# Reading a Nanobody Interface on a Response Regulator

## The starting design and how it sits

The target is a sensory box sensor histidine kinase/response regulator from Sagittula; the sequence shown may be a single domain of it. The binder is a nanobody, a single antibody domain that reaches its target through three loops, CDR1, CDR2 and CDR3. Every structure here is modelled, and every verdict rests on computed interface scores, not on measured affinities. Residues are numbered sequentially along each chain as shown.

Target sequence: MPDKRVLIVDDNADLARLMAEICRVLGHDALVAQDLNSGLEALTAGPRVALTLVDVSLPGGRNGFDFVDQARAIQPDLVYALMSGLGSSAERPAHHEDTTVLQKPIPMDQLKAILGGLKKAP

Starting binder sequence: QVQLQESGGGLVQAGGSLRLTCALSERLDGNARLGWFRQPPGKEREFVASLSESSGRTHYTDSVKGRFTISRDNAENTLYLQMNSLKTEDTAVYYCAAGYLYRPDSEEAYHYWGQGTQVTVSS

A model of the two together, with the target as the first chain:
């Protein structure tokens, strides 16, 4: 079973790189993008992305909700979660009231569970 | 590590009702998505229903809409599936599931799974 690719979209380069390294230690290929456009390019430029973790706050007045709206148009089967220092309390557009917003930093046990699910088909 | 345990399965006549219960070992926060899946005999596991902890929004597969209701008791840390107007086609092992990812009808969004409970609907 090949490991699944994870895309991390976060303008905090050090945090994003740390998260990517954790993914790799746990056996998953990982990419980092620092803004909305480079994140979208990553979805189309290489092997299929199985999971996207994207920060609610992105540069240039953009946000993670805009990112996932556009990403879903490119890859409708994308599995994703938003990340925010506010977690589930983050303000969100009405059409995203159902979208998961994880608390930053994501607890290691939670990240392990998320990544473990990607390797194993039920 | 969250553990899930289903109960409430059994044998029921077509047209009857059952309520499945899923006990969660830990209280999940408002980031979680909870769901029910089922595996009919000789078939792959399929989506039944999901509930978002953050919004309370529910999703159902078409074949169960109007007959099944997913619900949550936070005080008891329990997920339910009320199944009414049961049909023989509803015969399956039912699994509760939980996860933190968004795609309500995809197993890939769920990473905690129960052991399953058998529901058999006789004519």
């Amino acid at each position: 079973m090949p490991d699944k690719r994870v895309l991390i979209v976060d303008d905090n380069a050090d945090l994003a790189r740390l998260m990517a390294e954790i993914c790799r230690v746990l056996g998953h290929d990982a990419l980092v993008a620092q803004d909305l456009n480079s994140g979208l390019e990553a979805l189309t430029a290489g092997p299929r992305v199985a999971l996207t973790l994207v920060d609610v706050s992105l540069p240039g007045g953009r946000n993670g909700f805009d990112f996932v709206d556009q990403a879903r148009a490119i890859q409708p089967d994308l599995v994703y979660a938003l990340m925010s220092g506010l977690g589930s309390s983050a303000e969100r557009p009405a059409h995203h009231e159902d979208t998961t917003v994880l608390q930053k930093p994501i607890p290691m046990d939670q990240l392990k569970a998320i990544l473990g699910g990607l390797k194993k088909a039920p | 590590q969250v553990q899930l345990q289903e109960s409430g399965g059994g044998l029921v006549q077509a047209g009857g009702s059952l309520r499945l219960t899923c006990a969660l070992s830990e209280r999940l926060d408002g980031n979680a998505r909870l769901g029910w899946f089922r595996q009919p005999p000789g078939k792959e596991r399929e989506f039944v229903a999901s509930l978002s902890e953050s919004s309370g929004r529910t999703h159902y597969t078409d074949s169960v809409k109007g007959r099944f209701t997913i619900s949550r008791d936070n005080a008891e840390n329990t997920l339910y599936l009320q199944m009414n107007s049961l049909k023989t086609e509803d015969t399956a092992v039912y699994y509760c599931a939980a996860g933190y990812l968004y795609r309500p009808d995809s197993e890939e969004a769920y990473h905690y799974w129960g052991q399953g409970t058998q529901v058999t609907v006789s004519s």

The binder's CDR3 lies across the middle of the site. Its Leu101 packs on target Leu51, Val79 and Ile114, a greasy patch, while Tyr100 and Tyr102 sit to either side. Binder His111 and Tyr112 rest on target Ala113. CDR1 and CDR2 face a more polar edge, where binder Arg33 forms a salt bridge with target Asp98 and binder Arg57 forms one with target Glu97. Each design below is compared with the current lead, which at first is this starting binder.

## The CDR2 rim and the flank of CDR3

The first design combines two substitutions, arginine 57 to valine in CDR2 and glutamate 108 to leucine in CDR3. Arg57 packs on target Glu97 and Asp98 and pairs its charge with Glu97; Glu108 makes only slight contact with target Lys4 and Val79. Modelled in complex with the target, the variant is seemingly a stronger binder, and it becomes the current lead. Val57 still packs on Glu97 and Asp98 without the salt bridge, and Leu108 now packs on Val79. A greasy side chain probably suits Val79 better than a charged one, but the two changes came together, so neither can claim the gain.

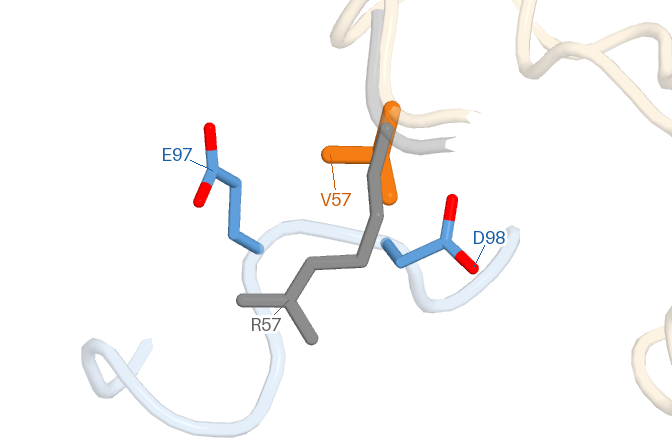
Arginine 57 to valine, with the old side chain in gray, the new one in orange and target residues Glu97 and Asp98 in blue. The close-ups each come from a single predicted structure, whose polar contacts are dashed; the description keeps to bonds found in a majority of the models.

The next design makes a single substitution, arginine 103 to glycine in CDR3. Arg103 hydrogen-bonds to the backbone of target Asp77 and packs on Asp77 and Val79. With this change made, binding to the target would probably be improved, and the glycine is carried forward in a new current lead. Gly103 itself has no steady contact. Elsewhere, binder Leu108 now also packs on target Leu118, while Tyr100 no longer packs on Leu102. The contacts lost at position 103 do not explain a gain; the added Leu108 packing may be part of it.

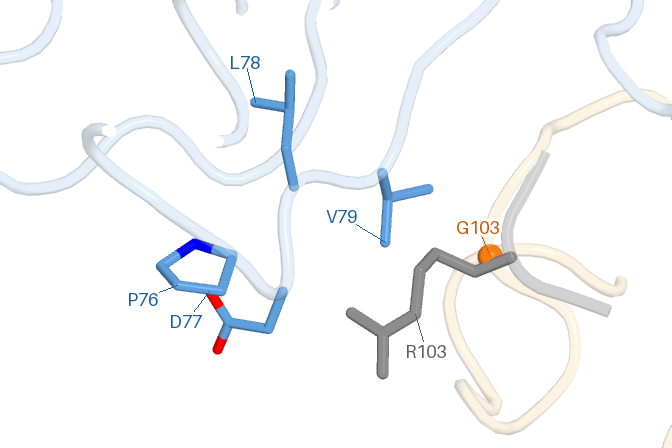
Arginine 103 to glycine, beside target residues Pro76, Asp77, Leu78 and Val79.

## CDR1, CDR2 and the start of CDR3

Here the one substitution is glycine 30 to serine in CDR1. Gly30 has no steady contact with the target. If the binder takes on this serine, its engagement with the target will likely be preserved, neither clearly better nor clearly worse, so the current lead stays as it was. Ser30 forms a hydrogen bond with target Ser88. One added polar contact at the rim apparently counts for little.

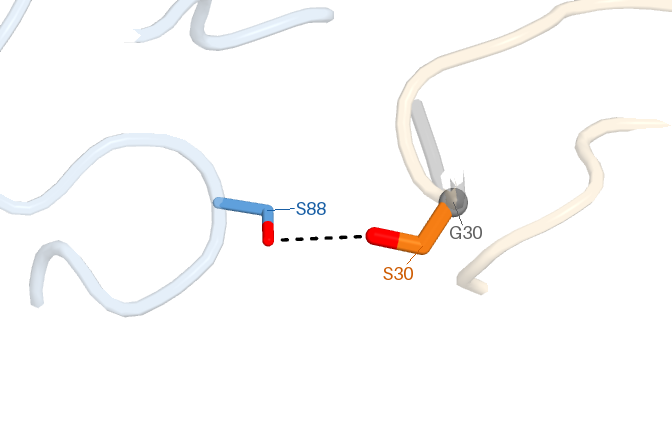
Glycine 30 to serine, near target Ser88.

This design joins serine 52 to aspartate, histidine 59 to serine and tyrosine 100 to lysine. In the current lead, Ser52 and His59 each hydrogen-bond to target Asp98, and Tyr100 packs on target Gln110 and Ile114. The variant is predicted to associate far less readily than the current lead, which is kept. The model does not settle on a reliable placement, so the new contacts cannot be read. One likely contributor is Asp52, which would set a negative charge close to the negative Asp98, though nothing separates the three changes.

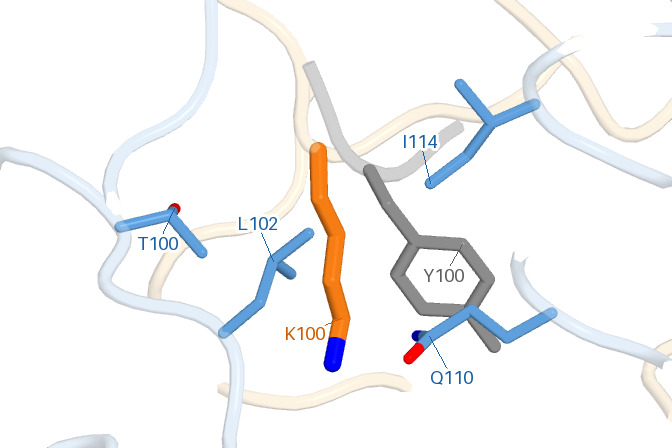
Tyrosine 100 to lysine, near target residues Thr100, Leu102, Gln110 and Ile114.

Three substitutions come together in this design: glycine 30 to serine, asparagine 31 to valine and serine 54 to arginine. Asn31 hydrogen-bonds to the backbone of target Val101 and packs on Leu102; Gly30 and Ser54 have no steady contact. Taken together in the binder, these changes are predicted to strengthen binding, and all three enter the new current lead. Ser30 and Val31 make no steady contact. Arg54 packs on target Arg92 despite their like charges, binder Ala32 packs on Thr100, and Tyr102 reaches Arg72. Since serine 30 alone changed little in the earlier lead, the gain may lie with the other two, but the contacts do not settle it.

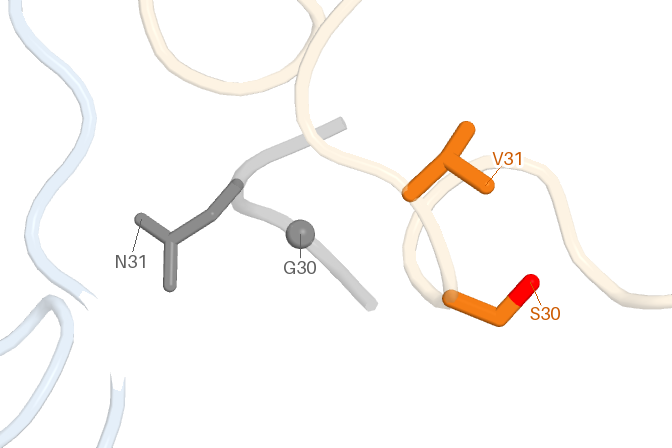
Asparagine 31 to valine and glycine 30 to serine, with the old binder laid onto the new pose and no target residue close enough to be drawn.

## The centre of CDR3

This design carries tyrosine 100 to threonine, tyrosine 102 to methionine and glutamate 107 to tryptophan. Tyr100 packs on target Gln110 and Ile114, and its backbone hydrogen-bonds to Thr100. Tyr102 packs on Arg72, Tyr80 and Asp98 and shares a backbone hydrogen bond with Tyr80. Glu107 only grazes Pro122. The variant, as modelled, is seemingly a much weaker binder, and the lead is unchanged. Both backbone bonds survive, but Thr100 no longer packs on the target and Met102 gives up Arg72 for Thr99 and Thr100. Trp107 gains Lys120 and Ala121. The smaller side chain at position 100 probably fills less of the space, though no single change can be blamed.

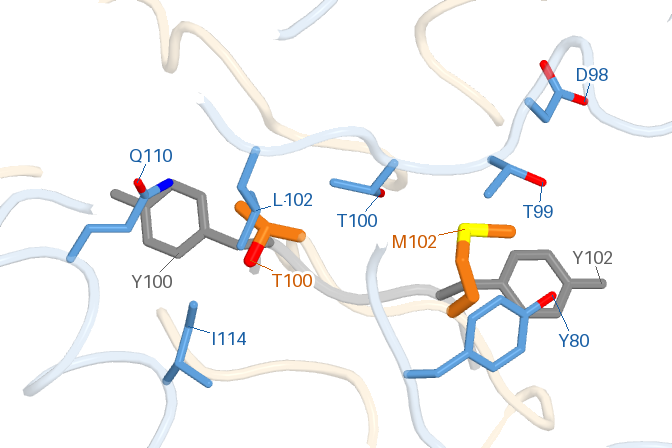
Tyrosine 102 to methionine and tyrosine 100 to threonine, near target residues Tyr80, Asp98, Thr99, Thr100, Leu102, Gln110 and Ile114.

Arginine 33 to tyrosine, in CDR1, is paired here with leucine 101 to phenylalanine. Arg33 makes a salt bridge with target Asp98 and hydrogen-bonds to its backbone; Leu101 packs on target Leu51, Val79, Tyr80 and Ile114. If both were made, binding would probably be badly compromised, so the lead stands. Tyr33 scarcely reaches Asp98, whereas Phe101 spreads further, onto Leu53 and Ala81. Losing a positive charge opposite Asp98 is a plausible cost, but the phenylalanine may also contribute.

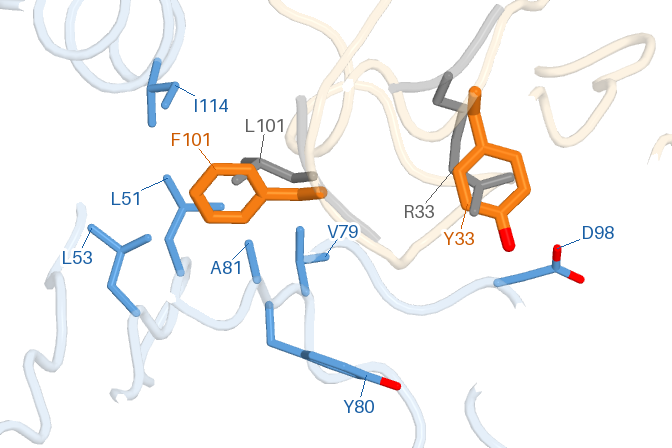
Leucine 101 to phenylalanine and arginine 33 to tyrosine, near target residues Leu51, Leu53, Val79, Tyr80, Ala81, Asp98 and Ile114.

This design brings together tyrosine 100 to histidine, leucine 101 to phenylalanine and leucine 108 to glutamate. Tyr100 and Leu101 hold the contacts just described, and Leu108 packs on target Ala50, Val79 and Leu118. If the binder takes on all three, its engagement with the target will likely be severely impaired, and none is kept. No dependable arrangement emerges from the model, so there are no new contacts to interpret. A charged glutamate in place of leucine probably suits that greasy pocket poorly, but the effects cannot be separated.

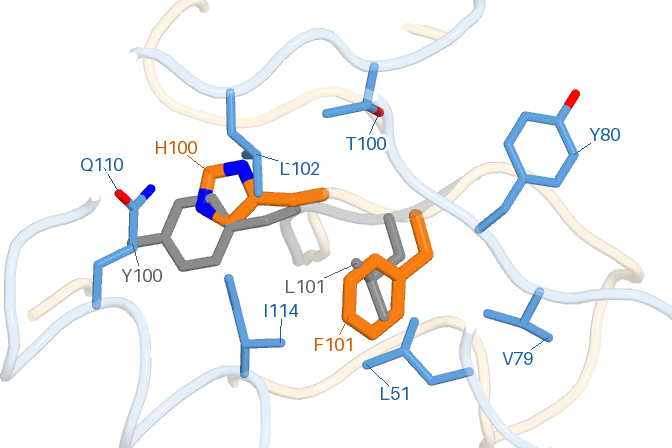
Leucine 101 to phenylalanine and tyrosine 100 to histidine, near target residues Leu51, Val79, Tyr80, Thr100, Leu102, Gln110 and Ile114.

Serine 52 to tyrosine joins leucine 101 to phenylalanine in this design. Ser52 hydrogen-bonds to target Asp98, and Leu101 packs on Leu51, Val79, Tyr80 and Ile114. The variant is predicted to associate far less readily than the current lead, which remains in place. Tyr52 packs on Asp98 without the hydrogen bond, and Phe101 again adds Leu53 and Ala81. Arg33 loses its bond to the Asp98 backbone, and Arg54 no longer packs on Arg92. The bulkier side chains may disturb the neighbouring contacts, but which one matters more is open.

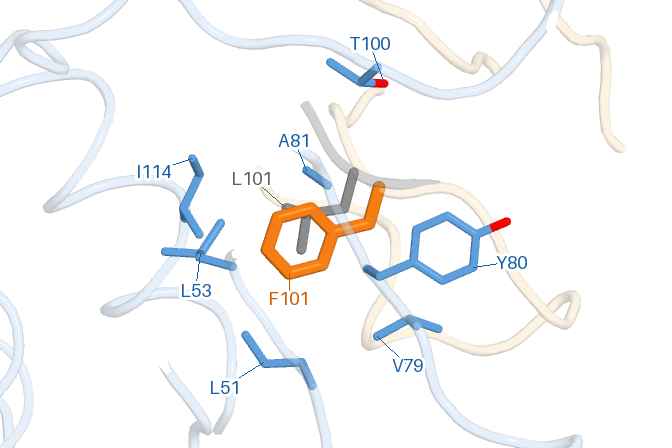
Leucine 101 to phenylalanine, near target residues Leu51, Leu53, Val79, Tyr80, Ala81, Thr100 and Ile114.

## From position 54 to position 108

Here the substitutions are arginine 54 to leucine, tyrosine 100 to serine and glutamate 107 to isoleucine. Arg54 packs on target Arg92, Tyr100 packs on Gln110 and Ile114, and Glu107 makes only a faint contact with Pro122. Together in the binder they are predicted to weaken binding, and the lead is retained. Leu54 shifts to Asp98, Ile107 packs on Pro122, and Ser100 keeps only its backbone bond to Thr100. Loss of the large tyrosine side chain probably costs packing, but the three changes remain entangled.

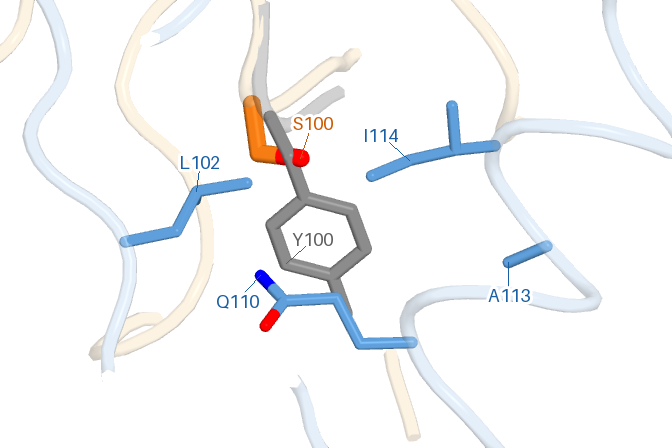
Tyrosine 100 to serine, near target residues Leu102, Gln110, Ala113 and Ile114.

This design pairs tyrosine 100 to arginine with leucine 108 to tryptophan. Tyr100 packs on target Gln110 and Ile114, and Leu108 on Ala50, Val79 and Leu118. The modelled variant is seemingly a much weaker binder, and neither change is adopted. The model gives no trustworthy pose, so the contacts offer no explanation. A charged arginine and a much larger tryptophan are both possible causes.

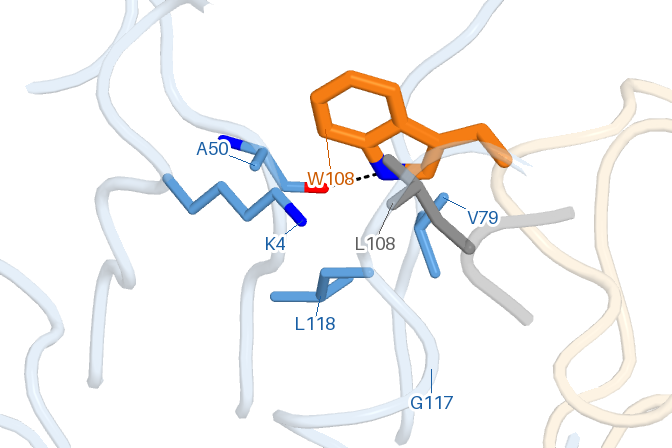
Leucine 108 to tryptophan, near target residues Lys4, Ala50, Val79, Gly117 and Leu118.

Arginine 54 to serine, tyrosine 102 to phenylalanine and leucine 108 to glutamate make up this design. Arg54 packs on target Arg92; Tyr102 packs on Arg72, Tyr80 and Asp98; Leu108 packs on Ala50, Val79 and Leu118. If all three were made, binding would probably be badly compromised, and the lead is untouched. Ser54 has no steady contact, Phe102 exchanges Arg72 for Thr99, and Glu108 retains only a contact with Ala121. Putting a charge where leucine had greasy neighbours is a likely part of the cost.

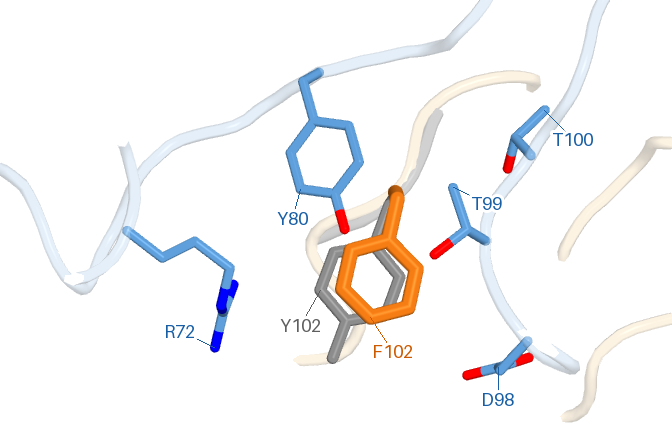
Tyrosine 102 to phenylalanine, near target residues Arg72, Tyr80, Asp98, Thr99 and Thr100.

Two greasy residues are exchanged for others here: leucine 101 to valine and leucine 108 to phenylalanine. Leu101 packs on target Leu51, Val79, Tyr80 and Ile114, and Leu108 on Ala50, Val79 and Leu118. If the binder takes on both, its engagement will likely be impaired, and the lead holds. Val101 loses Val79 and Tyr80 but gains Ala81; Phe108 loses Val79 but gains Lys4 and Ala121. Greasiness is preserved, so size may be what matters, at either position or both.

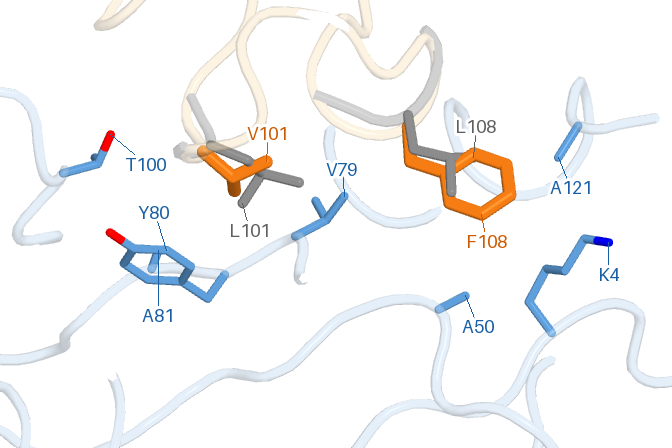
Leucine 101 to valine and leucine 108 to phenylalanine, near target residues Lys4, Ala50, Val79, Tyr80, Ala81, Thr100 and Ala121.

## Positions 102, 108 and 100 revisited

This design isolates tyrosine 102 to phenylalanine. Tyr102 packs on target Arg72, Tyr80 and Asp98 and shares a backbone hydrogen bond with Tyr80. The variant is predicted to associate less readily than the current lead, which carries on. Phe102 keeps the backbone bond, Tyr80 and Asp98, but trades Arg72 for Thr99. The two side chains differ only by a hydroxyl, so that polar group probably helps in this mixed, partly charged setting.

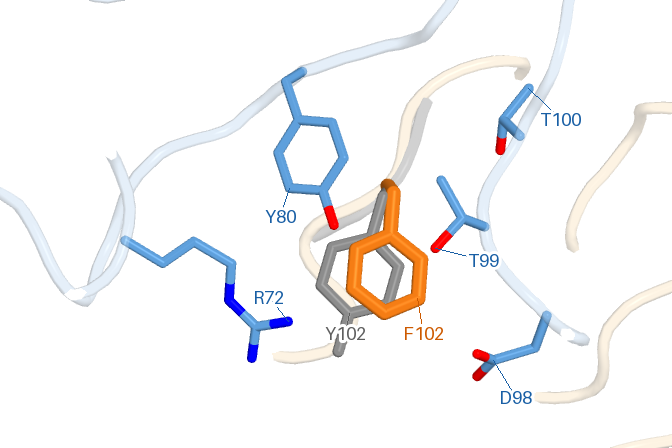
Tyrosine 102 to phenylalanine as a lone substitution, near target residues Arg72, Tyr80, Asp98, Thr99 and Thr100.

The single substitution here is leucine 108 to lysine. Leu108 packs on target Ala50, Val79 and Leu118. This lysine in the binder is predicted to weaken binding, and leucine stays in the lead. Lys108 still packs on Val79 and Leu118 but loses Ala50, and Tyr102 no longer packs on Arg72. A positive charge is probably a poor match for these greasy neighbours.

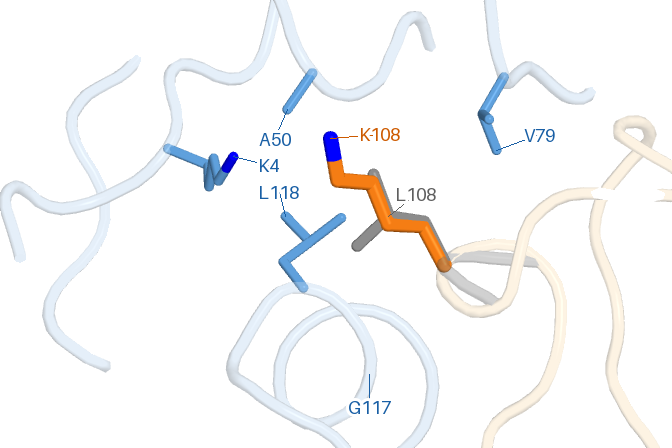
Leucine 108 to lysine, near target residues Lys4, Ala50, Val79, Gly117 and Leu118.

This design combines arginine 54 to glycine, tyrosine 100 to leucine and glutamate 107 to alanine. Arg54 packs on target Arg92, Tyr100 on Gln110 and Ile114, and Glu107 barely meets Pro122. As modelled, the variant is seemingly a much weaker binder, so none of the three is carried forward. Leu100 keeps the listed contacts of Tyr100, including the backbone bond to Thr100. Gly54 has only faint contacts, and Arg33 loses its bond to the Asp98 backbone. The weaker hold on the polar edge may contribute, but the contacts do not fully explain so large a drop.

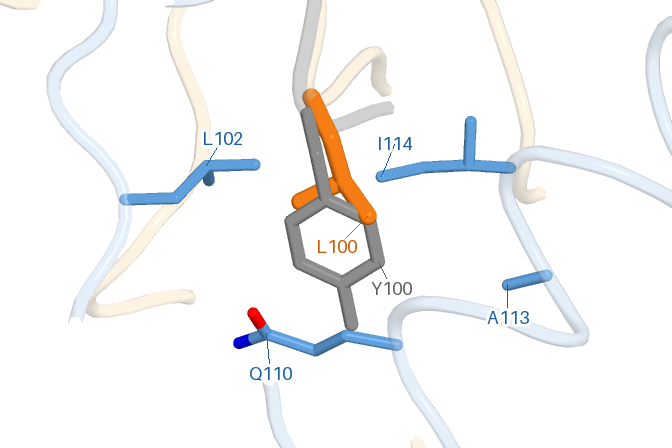
Tyrosine 100 to leucine, near target residues Leu102, Gln110, Ala113 and Ile114.

## The final design

The overall best is the lead formed when serine 30, valine 31 and arginine 54 joined valine 57, glycine 103 and leucine 108. It is predicted to bind far better than the starting design, and its modelled interface is confident.

Final binder sequence: QVQLQESGGGLVQAGGSLRLTCALSERLDSVARLGWFRQPPGKEREFVASLSERSGVTHYTDSVKGRFTISRDNAENTLYLQMNSLKTEDTAVYYCAAGYLYGPDSELAYHYWGQGTQVTVSS

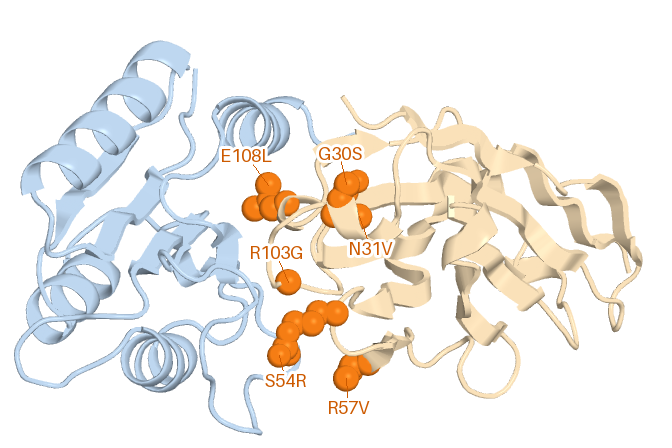
The whole final complex, with the target in pale blue, the binder in pale orange and the side chains that differ from the start as orange spheres.

## What this target wants from a binder

The predictions favor a greasy CDR3 core with polar support around it. At position 108, leucine fits the patch of target Ala50, Val79 and Leu118. Lysine alone is predicted to be worse there, and glutamate, tryptophan and phenylalanine appear only in weaker combinations. Leucine also looks best at 101, though phenylalanine and valine were never tried alone.

Position 102 favors tyrosine, whose hydroxyl seems to matter even when the ring is kept. Position 100 also favors tyrosine: every replacement, whether small, charged, aromatic or greasy, falls in a weaker design, but always with other changes.

Around target Asp98, the predictions favor keeping arginine at 33 and serine at 52, again with doubt from combined changes. Arginine at 54 belongs to the best design, and its replacements appear only in weaker combinations. Valine at 57 is acceptable despite the lost salt bridge, and glycine at 103 is favored over arginine on its own evidence. Serine at 30 seems nearly neutral.

What to avoid, then, is charge in the greasy patch at 108, and trusting contacts alone: an added contact did not always accompany better predicted binding, nor a lost one worse.